Side chain choices for a minibinder against a tRNA-specific adenosine deaminase

The target is a tRNA-specific adenosine deaminase from Sphaerotilaceae, possibly a single domain of it. The site spans helices and strands and mixes charged, polar and hydrophobic side chains.

Target sequence: MNADAEQALRDEAHMRLALDQAHNAWLAGEVPVGAVIVHRGQVLATGYNRPITTNDPTAHAEIVALRHAATLLGNYRLPDCELFVTLEPCAMCAMALMHARFSRIVFATADPKTGAAGSVVDLFAQPLLNHHTRLQGGVLADPASRMLREFFAERRAQARERRAIRQGRIPVGEATELSPHDVQPHDL

The 66-residue starting binder: MSKEEFERIVRFAMREKRRLRRKYAKKYEGDERSLKRAVYHDLREVLEARGYDYDAVFLGMLVAMQ

In silico complex, binder last:
């Protein structure tokens, strides 16, 4: 097996761990996004999306993980670190990740509503902003996309049930579709 | 908390995760997402009932599995 095939297998294994972290977000009632940080081939830190439960609008999986890794390494820059995240970073996270000087960012599924790594904009493609952080998408994209679709389908069903109970009748409308990064507190 | 005590808690959590996977294996056969949801839900309850920090222990399990 050549070096590229070996890296692809390792990348998928690390992304599966990030998907495990996403389950923890789901169980907390948060949009299921998870992240792991690997330092020199070893899992160093993890994070999952928790802005609602922590009352912190910046508590995306990537930010939670990077703060933890920086504390563990004693450095606000994370050389030799790779981030695996289940959803394309938004603009806030993309800039934070480049400030941290990650060697590589790997994401699973694209975010067409707020993604800043190729969907809405590509901040990593801006040479005045990016200091050699490499970017890769599509690792386990289908499982990650499915998890998000199932989460939002569950949220829409729950919203319809709550509306029917409050009104004492059959629902006459549908829940508004939400971005993975756009979760309203009342949906918890 | 000492490093040795934390590592003991992590090993306990790893054993509990395996037990919970066996508990739910037949019920969620072919449905890994539902299996993981049930396992992680119960694992959190087990750990928090003992006063352990679920997030810290979960990371410890991931590190130990490397």
């Amino acid at each position: 097996m050549n070096a590229d095939a070996e890296q692809a297998l390792r990348d998928e294994a690390h992304m599966r761990l990030a998907l495990d972290q996403a389950h923890n977000a789901w169980l907390a009632g948060e949009v299921p996004v998870g992240a792991v940080i690997v330092h020199r081939g070893q899992v160093l830190a993890t994070g999952y999306n928790r802005p609602i439960t922590t009352n912190d609008p910046t508590a995306h999986a990537e930010i939670v993980a990077l703060r933890h890794a920086a504390t563990l390494l004693g450095n606000y820059r994370l050389p030799d670190c790779e981030l695996f995240v289940t959803l394309e970073p938004c603009a806030m996270c993309a800039m934070a990740l480049m400030h941290a000087r990650f060697s590589r960012i790997v994401f699973a599924t694209a975010d067409p509503k707020t993604g800043a790594a190729g969907s809405v904009v590509d901040l990593f493609a801006q040479p005045l902003l990016n200091h050699h952080t490499r970017l890769q998408g599509g690792v386990l994209a289908d499982p990650a996309s499915r998890m998000l679709r199932e989460f939002f389908a569950e949220r829409r069903a729950q919203a319809r049930e709550r509306r029917a109970i409050r009104q004492g009748r059959i629902p006459v409308g549908e829940a508004t579709e939400l971005s993975p990064h756009d979760v309203q507190p009342h949906d918890l | 908390m000492s490093k040795e005590e934390f590592e003991r808690i992590v090993r306990f959590a790893m054993r509990e995760k395996r037990r919970l996977r066996r508990k739910y294996a037949k019920k969620y056969e072919g449905d890994e997402r539902s299996l993981k949801r049930a396992v992680y839900h119960d694992l959190r309850e087990v750990l928090e009932a003992r006063g352990y920090d679920y997030d810290a222990v979960f990371l410890g399990m991931l590190v130990a599995m490397q």

All structures and binding outcomes here are computed, not measured. Each round mutates the running best, initially the starting binder, and is compared with it.

Would Y54E be expected to raise or lower binding? Lower it sharply, most likely. Y54, on the binder's third helix, lies against the target's N24 and hydrogen bonds to it. With glutamate the binder cannot be placed reliably, suggesting that a carboxylate is a poor substitute for the ring and its hydroxyl.

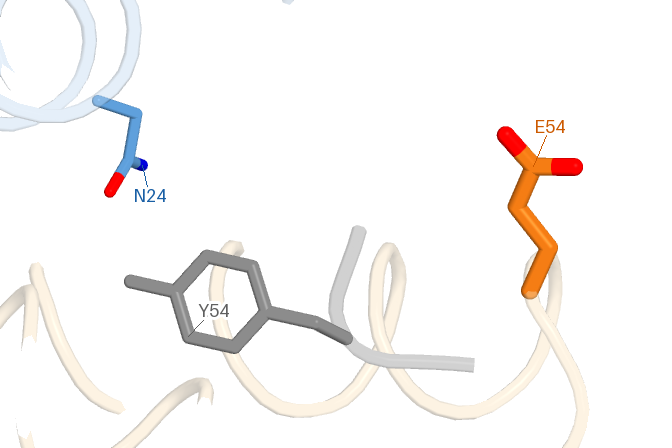
Y54E is laid onto the earlier pose beside target N24, with the old side chain gray, the new one orange and the target blue. Throughout, dashed lines are the polar contacts of just the one model drawn; the text goes by what most predictions agree on, which may be fewer bonds.

What happens to affinity when F58L is introduced? Predicted affinity falls steeply. F58, also on the third helix, only grazes the target's D20, Q21 and N24, yet leucine leaves the binding mode uncertain. Such light contacts do not explain so large a loss.

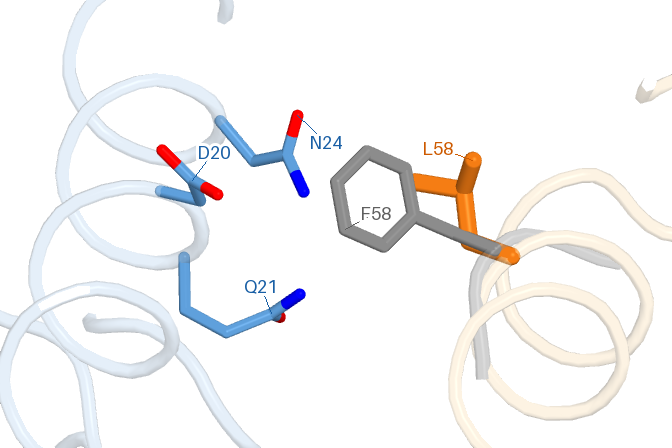
F58L is shown with target D20, Q21 and N24.

Does F58T damage the interface? Yes, binding likely suffers badly. Small, polar threonine replaces the ring near the same target residues, and no dependable complex emerges. Together with leucine, it suggests that this position needs aromatic bulk.

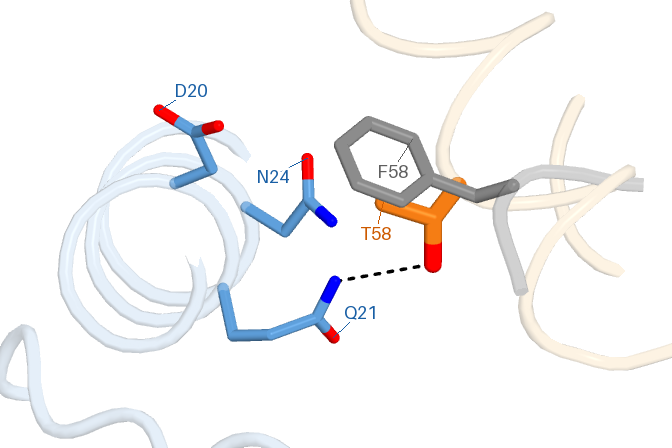
F58T is shown with target D20, Q21 and N24.

If only mutations predicted to improve binding are kept, does H41R qualify? It does; predicted binding rises greatly. On the binder's second helix, histidine hardly reaches the target's L27, whereas arginine rests against it, probably helped by its length. Nearby, the binder's R33 leaves target W26 and meets the like-charged R146, while the binder's R37 gains contact with target H23 and loses a salt bridge to E154. This variant becomes the running best.

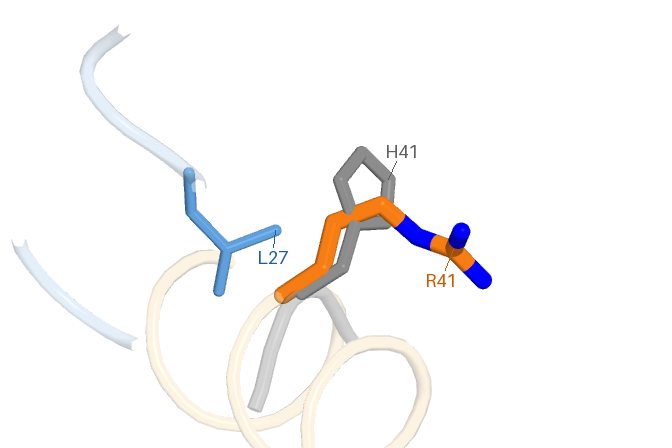
H41R is shown with target L27.

Would the binder bind better or worse after R37D and D55E? Far worse, by the prediction. The binder's R37 hydrogen bonds to target H23 and touches W26, while its D55 hydrogen bonds to target Y48 and pairs with R50. The variant has no trustworthy placement. Either reversing the first charge or lengthening the second side chain could be responsible.

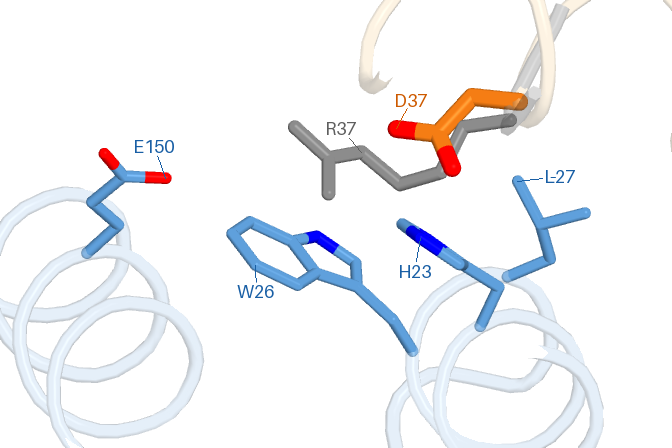
R37D is shown with target H23, W26, L27 and E150.

Would R41M be worth keeping? No, modelled binding declines severely. Methionine might seem a natural partner for the target's L27, but without arginine there the binder finds no clear position. Arginine's charged tip may matter as well as its reach, though the contact with leucine does not show why.

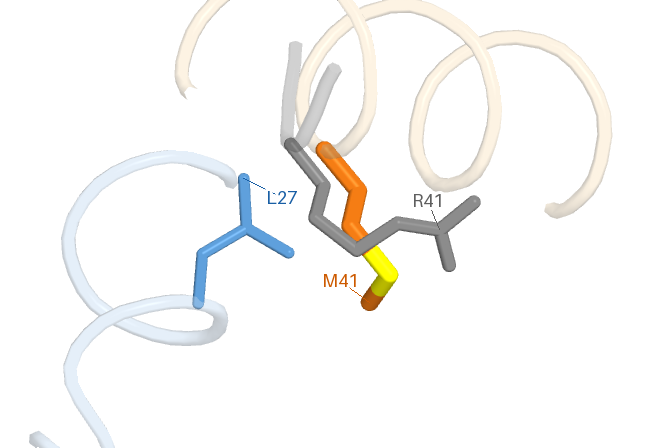
R41M is shown with target L27.

Relative to the running best, would K36Q be expected to raise or lower binding? It is predicted to lower it a great deal. K36, on the binder's second helix, forms a salt bridge with target D20 and leans on H23. Neutral glutamine cannot supply that charge pair, which may be why the complex becomes uncertain.

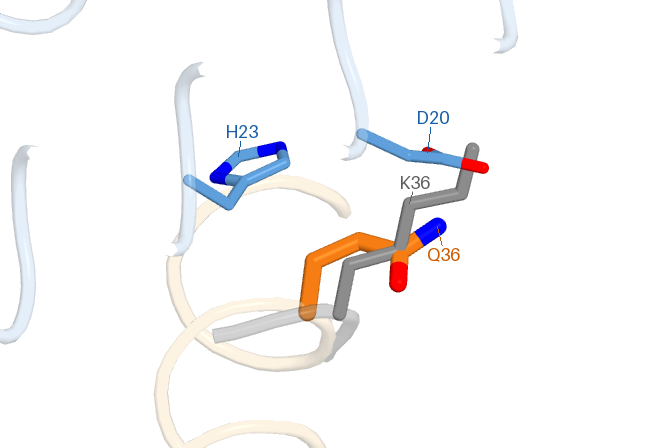
K36Q is shown with target D20 and H23.

What happens to affinity when Y40F and L59H arrive together? Computed affinity rises. The binder's F40 gives up tyrosine's hydrogen bond to target D20 but stays against D20 and H23. Its H59 keeps leucine's contact with target A45, reaches H68 and hydrogen bonds to T46. The binder's L62 also gains target Q21 and T46, while its R44 loses a hydrogen bond to Y48. A polar partner for the strand plausibly helps, but neither mutation can be credited alone. Both are carried forward.

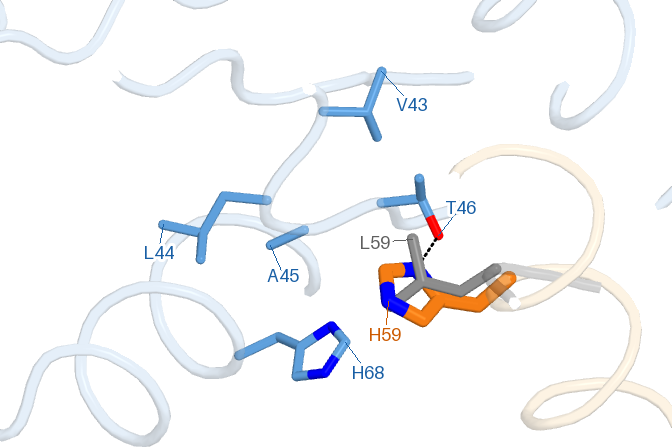
L59H is shown with target V43, L44, A45, T46 and H68.

Does L62F harm the interface? No, binding likely holds. On the binder's third helix, phenylalanine keeps leucine's contacts with target L17, Q21 and T46 and adds D20. Hydrogen bonds also form from binder R44 to target Y48 and from binder H59 to the backbone of target L44. The extra contacts bring no clear benefit, so leucine stays.

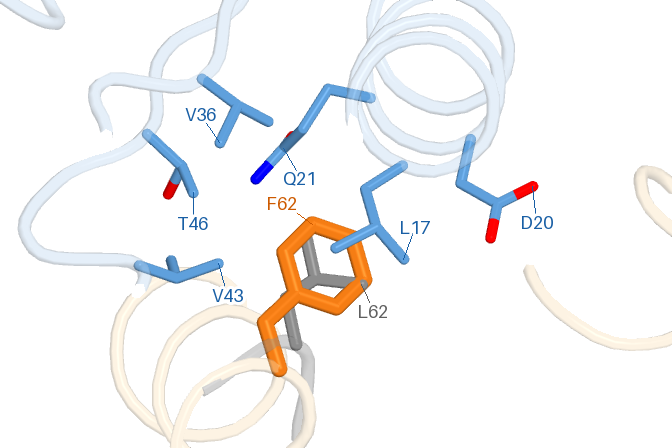
L62F is shown with target L17, D20, Q21 and T46.

Does R33G qualify as an improvement? Yes, predicted binding goes up. R33, on the binder's second helix, touches target H23 and forms a salt bridge with E150, but also presses against the positive R146. Glycine merely brushes H23, and the binder's R37 gains a hydrogen bond to that histidine. Relief from repulsion may outweigh the lost salt bridge. R33G joins the running best.

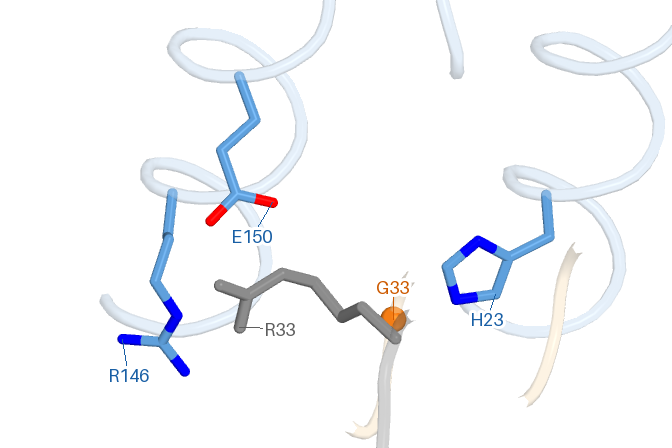
R33G is shown with target H23, R146 and E150.

Would binding be better or worse after R37P? Much worse, as modelled. Arginine hydrogen bonds to target H23 and lies across H23, W26 and L27. Proline retains only packing with H23, and the binder's L62 loses target L17. Besides lacking reach, proline probably strains the second helix.

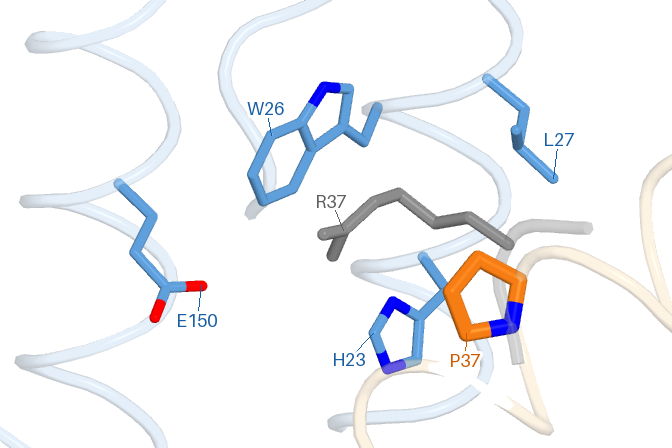
R37P is shown with target H23, W26, L27 and E150.

Would G33S with H59N be worth adopting? Not especially; predicted binding barely changes. Serine, like glycine, only skims target H23. Asparagine loses histidine's packing with target A45 and H68 but hydrogen bonds to both the side chain and backbone of T46, perhaps an even trade. The binder's F58 also slips off target N24. Neither mutation is kept.

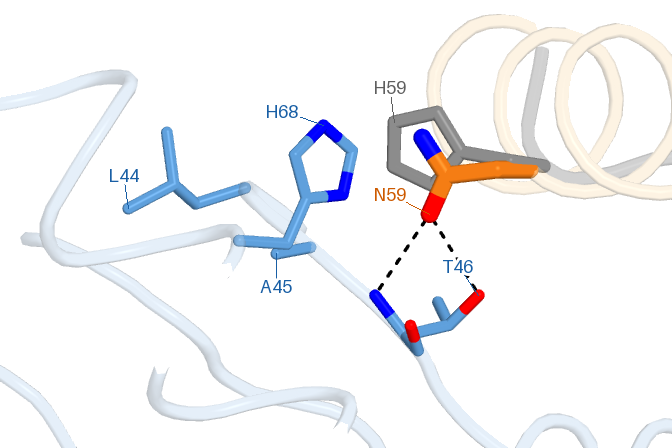
H59N is shown with target L44, A45, T46 and H68.

Should R44L be expected to raise or lower binding? Lower it drastically, most likely. In the running best, this second-helix arginine makes only glancing contact with target Y48, yet the leucine variant has no reliable binding mode. The contacts leave this loss unexplained.

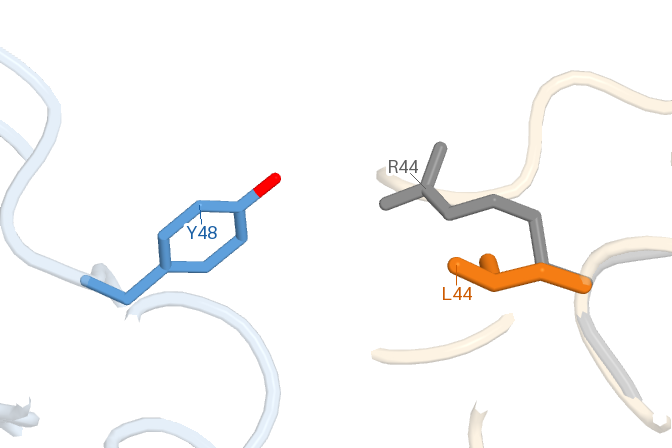
R44L is laid onto the earlier pose beside target Y48.

What does Q66L do to affinity? It is predicted to hold steady. The binder's terminal glutamine sits against target Q42 and V43 and hydrogen bonds to the V43 backbone. Leucine instead meets target A13, H14 and L17, and the binder's M65 also reaches L17. New packing seems to offset the lost strand contacts, and Q66 stays.

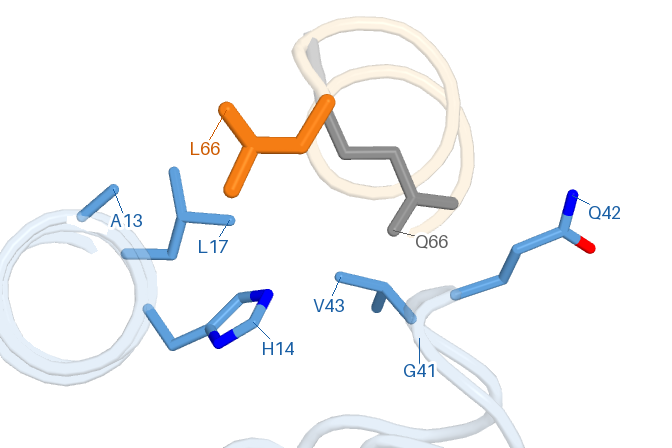
Q66L is shown with target A13, H14, L17, Q42 and V43.

Does E7K damage the interface? No, binding is likely about the same. Neither glutamate nor lysine makes lasting contact with the target from the binder's first helix, which probably explains why the charge reversal is tolerated. The running best is unchanged.

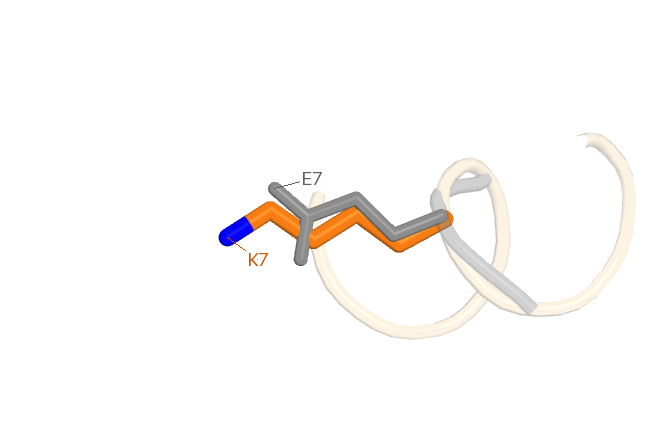
E7K is shown with no target residue close enough to draw.

Do H59L and L62R together qualify as an improvement? They do not; computed binding drops heavily. Leucine cannot make histidine's hydrogen bond to target T46, arginine brings a charge to the spot beside target L17, Q21 and T46, and the binder's placement becomes doubtful. Since earlier designs dock with L59, arginine is the likelier cause, though it is not tested alone.

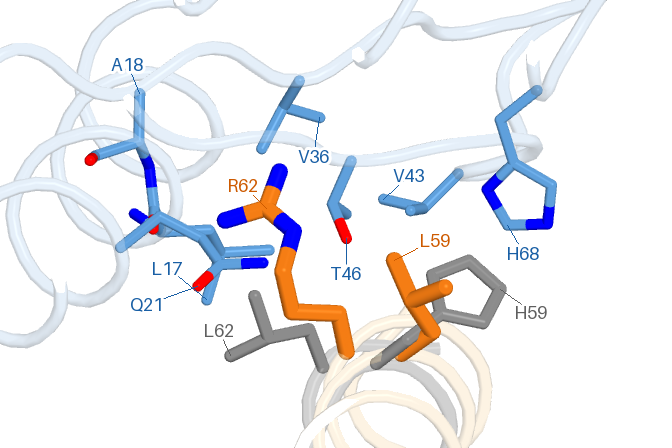
L62R and H59L are laid onto the earlier pose among target residues including L17, Q21, T46 and H68.

Would the binder bind better or worse after H59N and A64E? Neither; it is expected to be similar. Asparagine again exchanges packing with target A45 and H68 for a bond to the T46 backbone, and the binder's F58 again loses target N24. Binder position 64 stays clear of the target as alanine or glutamate. The pair is not carried forward.

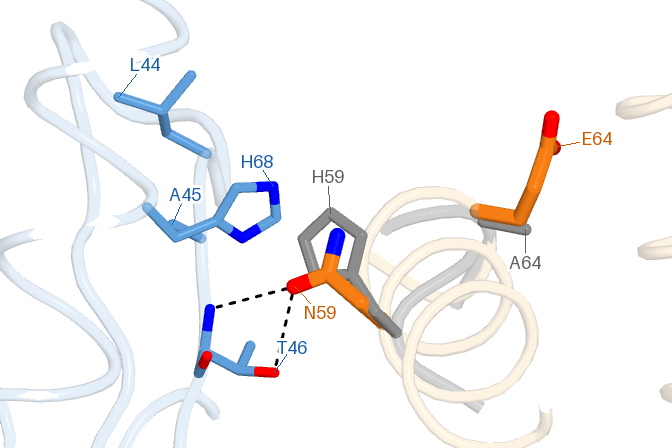
H59N and A64E are shown with target L44, A45, T46 and H68.

If R41V and D55G were adopted, would they be worth keeping? No, predicted binding declines sharply. Valine loses arginine's contact with target L27. Glycine gives up aspartate's bonds to target Y48 and R50, and its backbone hydrogen bonds to target Q21 as the binder shifts to a different orientation. Either loss could drive the shift.

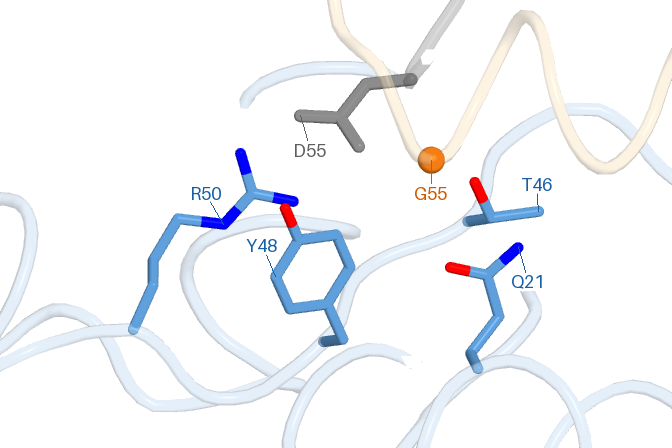
D55G is shown with target Q21, T46, Y48 and R50.

The best design overall carries R33G, Y40F, H41R and L59H. It is predicted to bind far better than the start, and its interface is modelled with confidence.

Its sequence: MSKEEFERIVRFAMREKRRLRRKYAKKYEGDEGSLKRAVFRDLREVLEARGYDYDAVFHGMLVAMQ

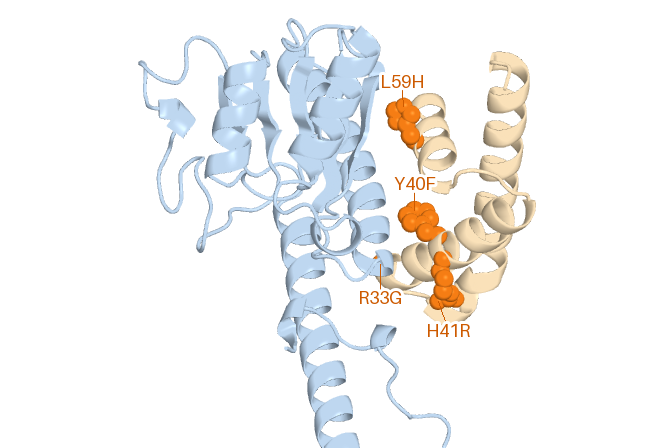
The final complex has the target in pale blue, the binder in pale orange and the side chains that differ from the start as orange spheres.

What does this target want from a binder? The predictions favor an interface carried by the second and third helices. On the second, they favor a positive K36 for target D20, an aromatic ring at 40 against target D20 and H23, and long arginines at 37 and 41 over target H23, W26 and L27. A small residue suits position 33, and R44 is worth retaining despite its slight contact.

On the third, they favor Y54 at target N24, an acidic D55 at target Y48 and R50, and the F58 ring over target D20, Q21 and N24. Histidine or asparagine at 59 can hydrogen bond to target T46, and leucine or phenylalanine at 62 covers target L17. Binder positions 7, 64 and 66 tolerate the changes tried.

The predictions argue against replacing the ring at 54 with an acid, shrinking the ring at 58, removing the positive charge at 36, 41 or 44, and putting proline at 37. Less certainly, because these come in paired mutations, they also disfavor an acid at 37, changes to D55 and a charge at 62.